# Mutating a minibinder against a Sulfobacillus DUF4325 protein

The target is a DUF4325 domain-containing protein from Sulfobacillus.

Target sequence: MEPLIIDCAAFCHSPILGQRAQAQPLRTLLETHIAQNHPVICDFRGVEVLTSAFMDECFGQLWDHVPHDTLRTLIRVRHLNANNHAIWQFVLAHRNTASHPRHNDA

Starting binder sequence: MSRKEKTFVLIDQVGEVSVKFHRTMKQERGEDAERKLLRYYRKMMRILSQIKKLDPPVSAFFGQLVKNLVNQYLNQ

Structure prediction before any mutation:
Amino acid sequence: MEPLIIDCAAFCHSPILGQRAQAQPLRTLLETHIAQNHPVICDFRGVEVLTSAFMDECFGQLWDHVPHDTLRTLIRVRHLNANNHAIWQFVLAHRNTASHPRHNDA
Amino acid sequence: MSRKEKTFVLIDQVGEVSVKFHRTMKQERGEDAERKLLRYYRKMMRILSQIKKLDPPVSAFFGQLVKNLVNQYLNQ
């Protein structure tokens, strides 16, 4: 099945993703597609800045309550700049669950 | 409030100031903009100092992100 591609800057109407309230509609959209077993790519092209608050509200919440194998299968992110990629990794590391990864952790 | 919770409140705060820094850097010019950028930088450094008392590795991580943002400004 071909993935849905979400243009995150366009979906949130801003190249600056700084607030938890901005993240909530995106998280809800991802939850809907996860429930339908639909793969999604979150495209961060055009996102100049995001904060750990935004990433935690969107992806941290998913990481906390959706099985990691499901997330790895259905949700991909792309075009995070170096700072934004580091923030994404930081948030997921702090939401780490007891799920066992099948690949290298990093 | 726990040590971990206090740290995440401060992380959220430094993130908020970093957005103001970025927005000012991109959208404003002149001496007023430069004064605002210096004020935001000082505020981010103060928050990082508070984080350092609670979790030095986390302070170092966000400190590098702040340094990258300041370098982006200096190189534009």

Every structure and binding outcome described here comes from computation, with no experimental measurement behind it.

## Trial 1: F61I and L65A

As a result of F61I and L65A, predicted affinity drops sharply. Both positions lie on binder helix 3, where F61 rests against target A86 and F90, and L65 against target N83 and I87. The mutant cannot be placed reliably on the target. Shrinking two hydrophobic side chains a turn apart probably removes too much packing surface, though their effects cannot be separated. The starting design remains the parent sequence.

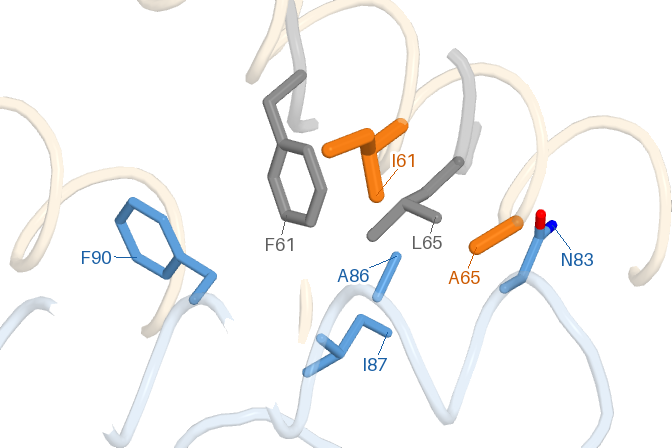
F61I and L65A beside target N83, A86, I87 and F90, with old side chains in gray, new ones in orange and target residues in blue. Each close-up shows one of several predicted models, with close polar atoms joined by dashes; a bond that most other predictions lack is treated as absent in the text.

## Trial 2: K4L and L65N

Binding is modelled for K4L with L65N, and the pair hurts it badly. In the parent sequence, K4 on helix 1 only grazes target H94, while L65 covers target N83 and I87. Again no dependable binding mode emerges. A polar amide beside the hydrophobic target I87 is the likelier problem, but K4L may contribute.

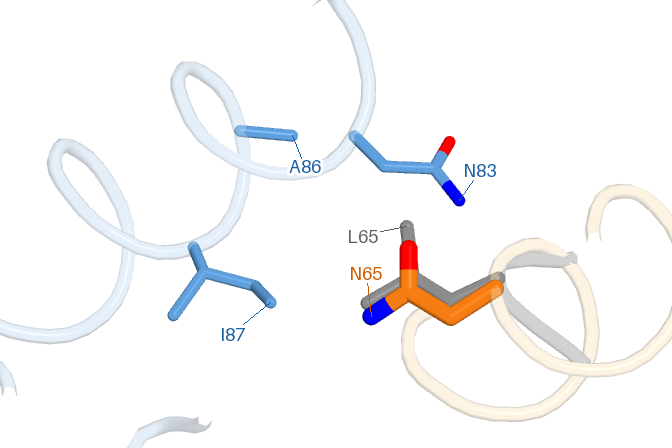
L65N laid onto the parent's pose, near target N83, A86 and I87.

## Trial 3: F61L

The affinity prediction for F61L is an improvement over the parent sequence. Leucine keeps the contact with target F90 and gives up the one with target A86. Elsewhere, binder H22 now packs against target E48, and the backbone of binder L65 gains a hydrogen bond to target N83. A smaller side chain that is still hydrophobic may let both helices settle more closely. F61L is carried forward.

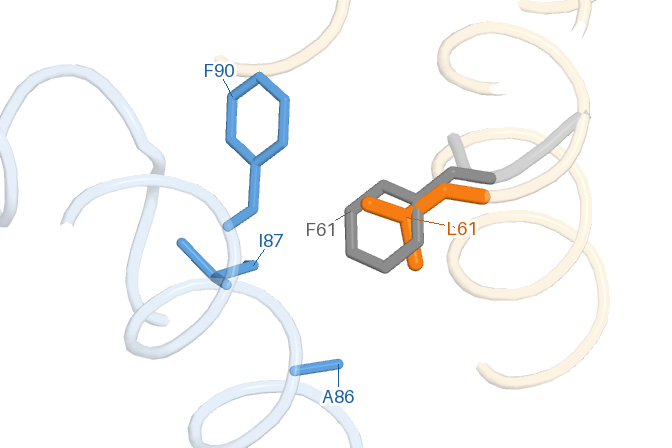
F61L with target A86, I87 and F90.

## Trial 4: V58A and N68Y

What V58A and N68Y produce is much weaker predicted binding. On helix 3 of the parent sequence, V58 contacts target F90, and N68 both touches and hydrogen-bonds to target N83. The mutant's placement is uncertain. Alanine may be too short to reach the target ring, or tyrosine too bulky to stand in for a compact amide.

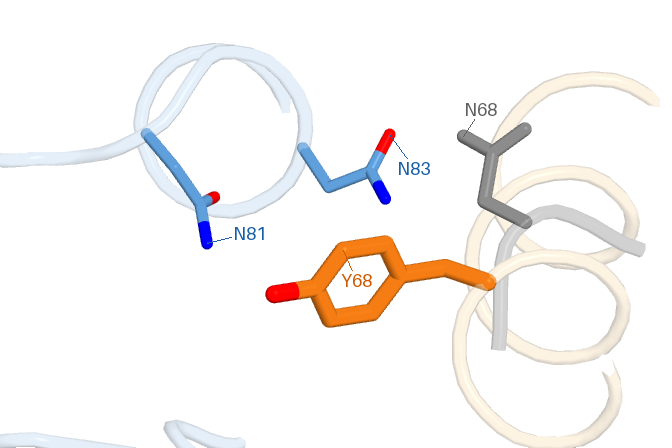
N68Y with target N81 and N83.

## Trial 5: F8D and R42K

With F8D and R42K, computed affinity falls steeply. F8, on helix 1, lies against target F90 and H94, whereas aspartate makes only a hydrogen bond to target H94. Position 42, on helix 2, has no lasting target contact as either arginine or lysine. This suggests that the new hydrogen bond is a poor exchange for aromatic packing.

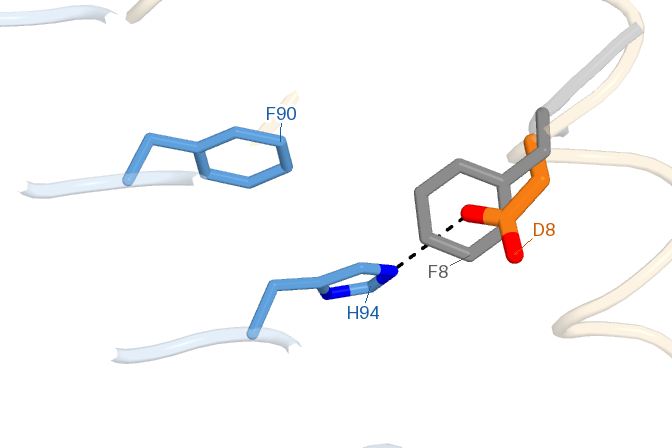
F8D with target F90 and H94.

## Trial 6: K26R and L65N

Binding is evaluated for K26R with L65N, which is predicted to hurt it severely. On helix 1, R26 turns a marginal contact with target E48 into a salt bridge. N65 keeps the backbone hydrogen bond to target N83, adds hydrogen bonds to target N83 and N84, and still meets target I87.

Binder L61 and F62 also gain packing, but R23 loses its contact with target I16, and N68 stops packing against target N83. The cost of stripping water from polar groups may outweigh the new bonds, so added contacts need not mean a better interface.

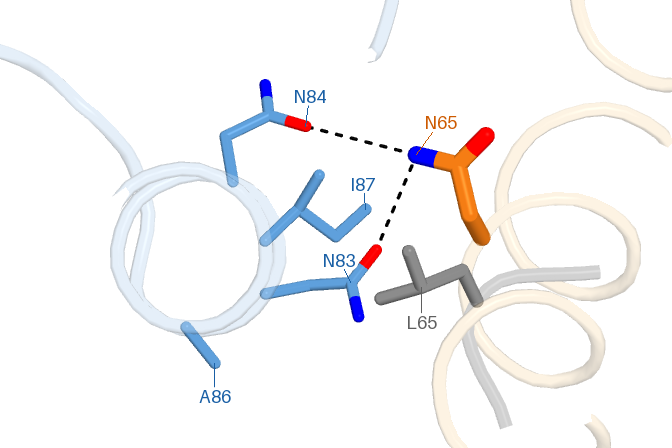
L65N with target N83, N84, A86 and I87.

## Trial 7: R23V and N68H

For R23V with N68H, the affinity prediction is a large decline from the parent sequence. The long R23 side chain on helix 1 lies against target I16, which valine hardly reaches. H68 keeps both the hydrogen bond and the packing with target N83. Binder F62 picks up target I87, but the L65 backbone loses its hydrogen bond to target N83. Either loss could matter, and neither mutation can be blamed alone.

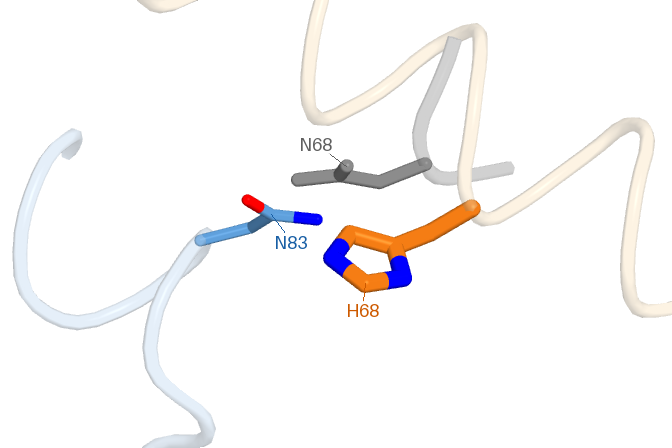
N68H with target N83.

## Trial 8: F8D

What F8D produces on its own is far weaker modelled binding. The packing against target F90 and H94 disappears, and this time aspartate finds no stable partner. F8D is therefore enough to account for trial 5 without R42K. A short, charged side chain seems ill suited to this pair of target rings.

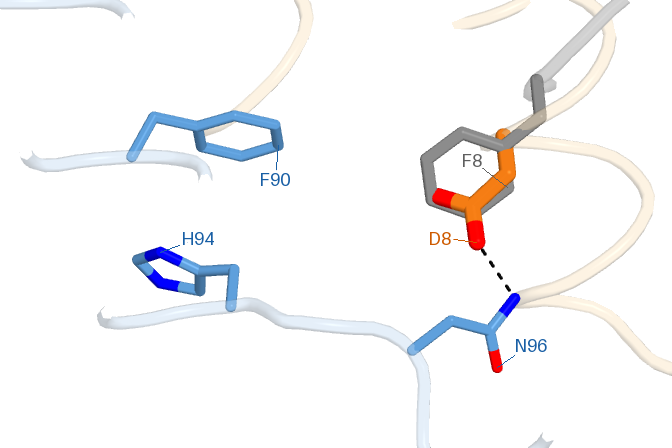
F8D with target F90, H94 and N96.

## Trial 9: G15R and F62I

As a result of G15R and F62I, expected affinity decreases greatly. G15 on helix 1 just brushes target T51, while F62 on helix 3 sits against target S52 and F90. The mutant has no trustworthy docked arrangement. Arginine may crowd a spot where glycine allows a close approach, and isoleucine may fail to fill the space the ring leaves.

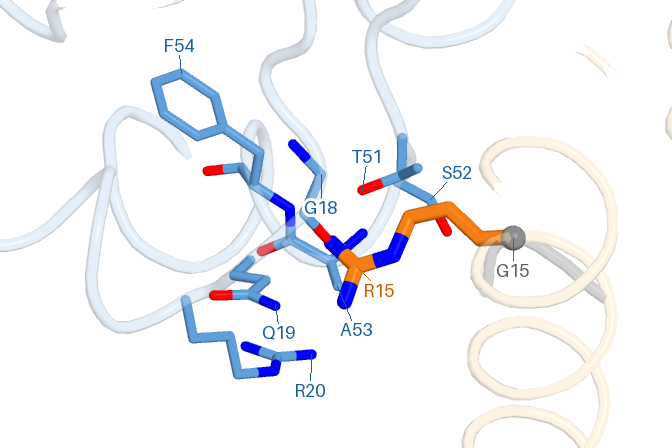
G15R laid onto the parent's pose, near target G18, Q19, R20, T51, S52, A53 and F54.

## Trial 10: L69I

Binding is computed for L69I, which neither helps nor hurts appreciably. Both isomers make only glancing contact with target N83, so this helix 3 position probably lies at the rim, where branching matters little. The parent sequence keeps L69.

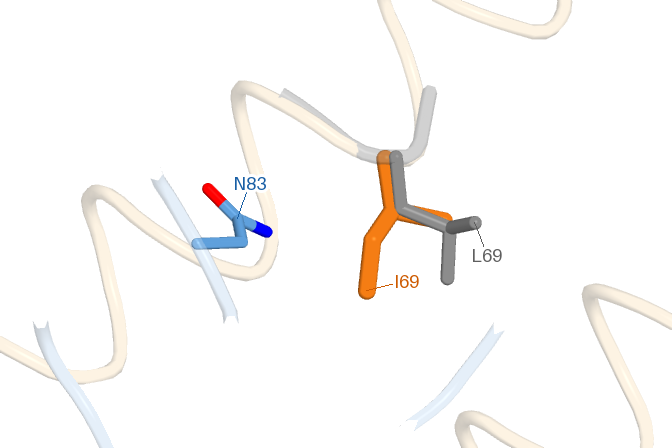
L69I with target N83.

## Trial 11: S18A

The predicted affinity for S18A is far below that of the parent sequence. S18, on helix 1, scarcely touches target T51, yet the alanine variant cannot be positioned with confidence. The contacts do not explain so large an effect from losing a hydroxyl.

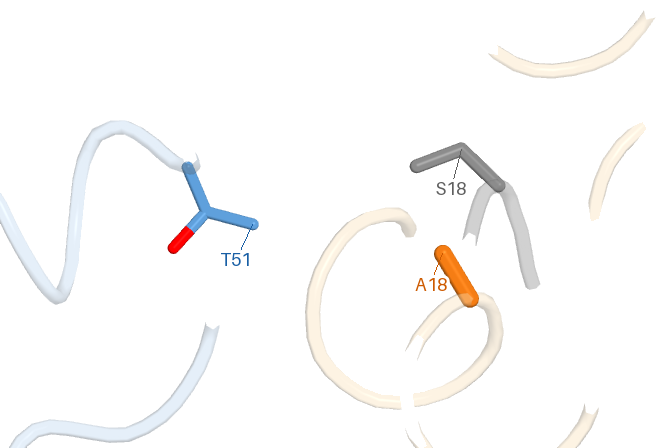
S18A with target T51.

## Trial 12: R23L

What R23L produces is essentially unaltered predicted binding. Leucine contacts target I16 as arginine does, although binder H22 loses its packing with target I16 and E48. Taken with the shorter valine in trial 7, this hints that reach matters more than charge at position 23. The mutation is not kept.

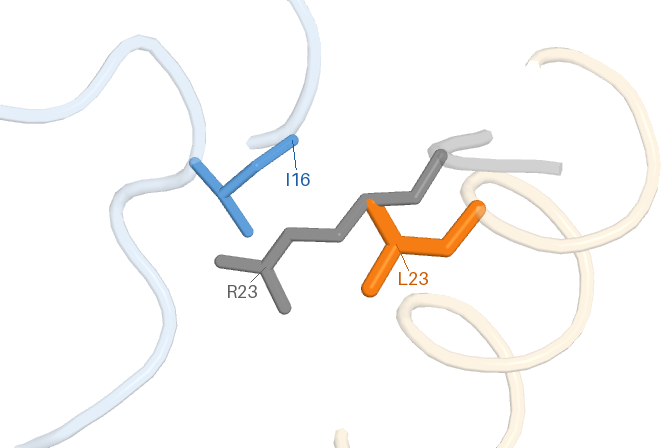
R23L with target I16.

## Trial 13: V58T and L65I

As a result of V58T and L65I, predicted affinity increases. T58, similar in shape to valine, still meets target F90. I65 preserves the packing with target N83 and I87 and the backbone hydrogen bond to target N83. The partners are unchanged, so the contacts reveal neither the reason for the gain nor which mutation supplies it. Unlike alanine or asparagine, isoleucine does retain hydrophobic bulk at position 65. Both mutations join F61L in the parent sequence.

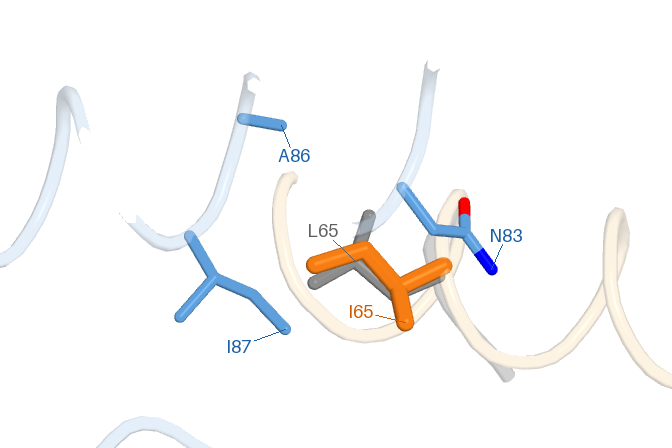
L65I with target N83, A86 and I87.

## Trial 14: H22F and R42K

Binding is modelled for H22F with R42K, and the pair leaves it about the same. On helix 1, F22 covers target I16, E48 and V49 as histidine does, but cannot make histidine's hydrogen bond to target E48. Position 42 still has no persistent target contact. The bond may be dispensable, or a more hydrophobic ring may offset its loss. The parent sequence is unchanged.

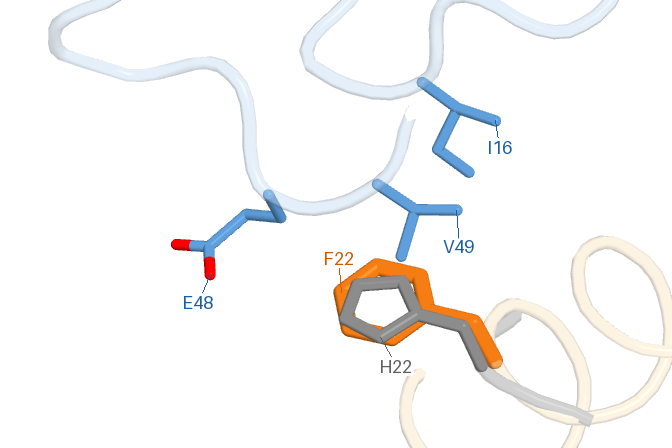
H22F with target I16, E48 and V49.

## Trial 15: S18Y and H22F

For S18Y with H22F, the affinity prediction is an improvement over the parent sequence. S18 has no steady partner in the current parent, whereas Y18 leans on target V49 and hydrogen-bonds to target N83. F22 makes the same contacts as in trial 14. That neutral result points to tyrosine as the likely source of the gain, with its ring on a nonpolar surface and its hydroxyl reaching an amide, although it may depend on F22 beside it. Both mutations are carried forward.

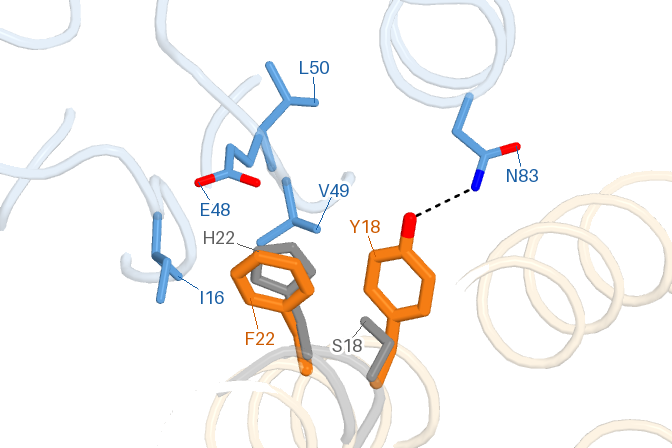
S18Y and H22F with target I16, E48, V49, L50 and N83.

## Trial 16: G15K

What G15K produces is much weaker computed binding. Glycine lightly touches target T51, and with lysine there the binder has no well-defined position on the target. As with arginine in trial 9, there is probably no room for a long side chain, though their shared positive charge could also be at fault.

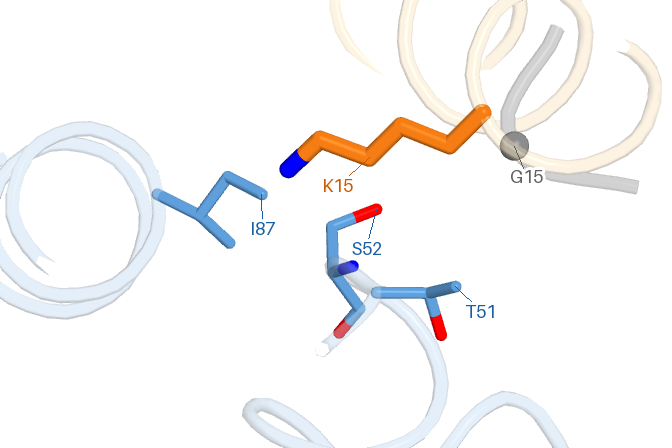
G15K with target T51, S52 and I87.

## Trial 17: K4A and F62N

With K4A and F62N, predicted affinity decreases sharply. A4 loses the faint contact with target H94. N62 gives up the packing against target F90 and only skims target S52, and the binder I65 backbone loses its hydrogen bond to target N83. Removing the ring is the more plausible cause, though the trial does not isolate it. Neither mutation is kept.

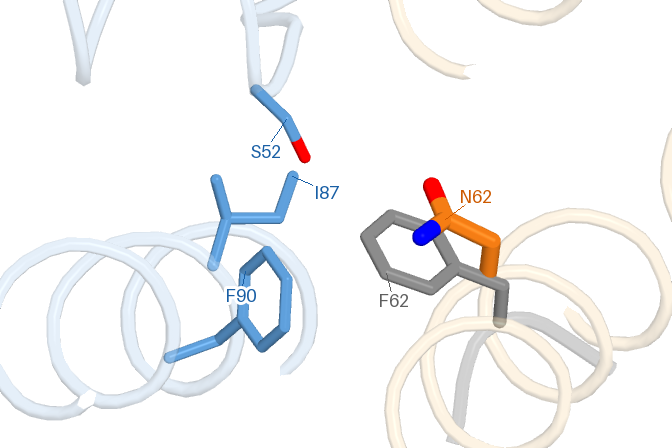
F62N with target S52, I87 and F90.

## The final design

The best design is the one from trial 15, carrying S18Y, H22F, V58T, F61L and L65I. It is predicted to bind far better than the starting design, and its interface is modelled with confidence.

Final binder sequence: MSRKEKTFVLIDQVGEVYVKFFRTMKQERGEDAERKLLRYYRKMMRILSQIKKLDPPTSALFGQIVKNLVNQYLNQ

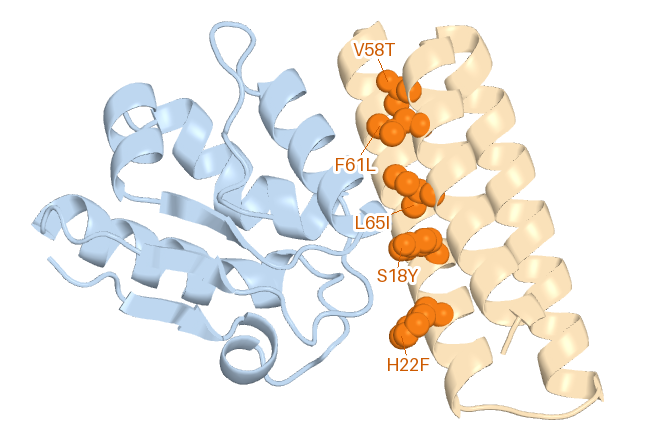
The whole final complex, with the target in pale blue, the binder in pale orange and side chains that differ from the start as orange spheres.

## What this target wants from a binder

The predictions favor a largely hydrophobic cluster around target F90, formed by binder F8, I11, T58, L61 and F62. They support keeping the rings at 8 and 62, using leucine over phenylalanine at 61, and placing a small branched residue at 58. At target N83 and I87, they favor a bulky aliphatic residue at binder position 65, with hydrogen bonds to target N83 from that residue's backbone and from binder N68 and Y18.

Along helix 1, the favored design sets Y18 and a ring at 22 against target V49, and covers target I16 with that same ring, V19 and either arginine or leucine at 23. Binder D12 forms a salt bridge with target R20, though no trial tests its importance.

The predictions argue against aspartate at 8, long basic residues in place of G15, and alanine at 18. From paired mutations only, they also caution against alanine or asparagine at 65, isoleucine or asparagine at 62, and aromatic replacements for N68. Above all, they disfavor trading hydrophobic side chains in the middle of the interface for extra hydrogen bonds.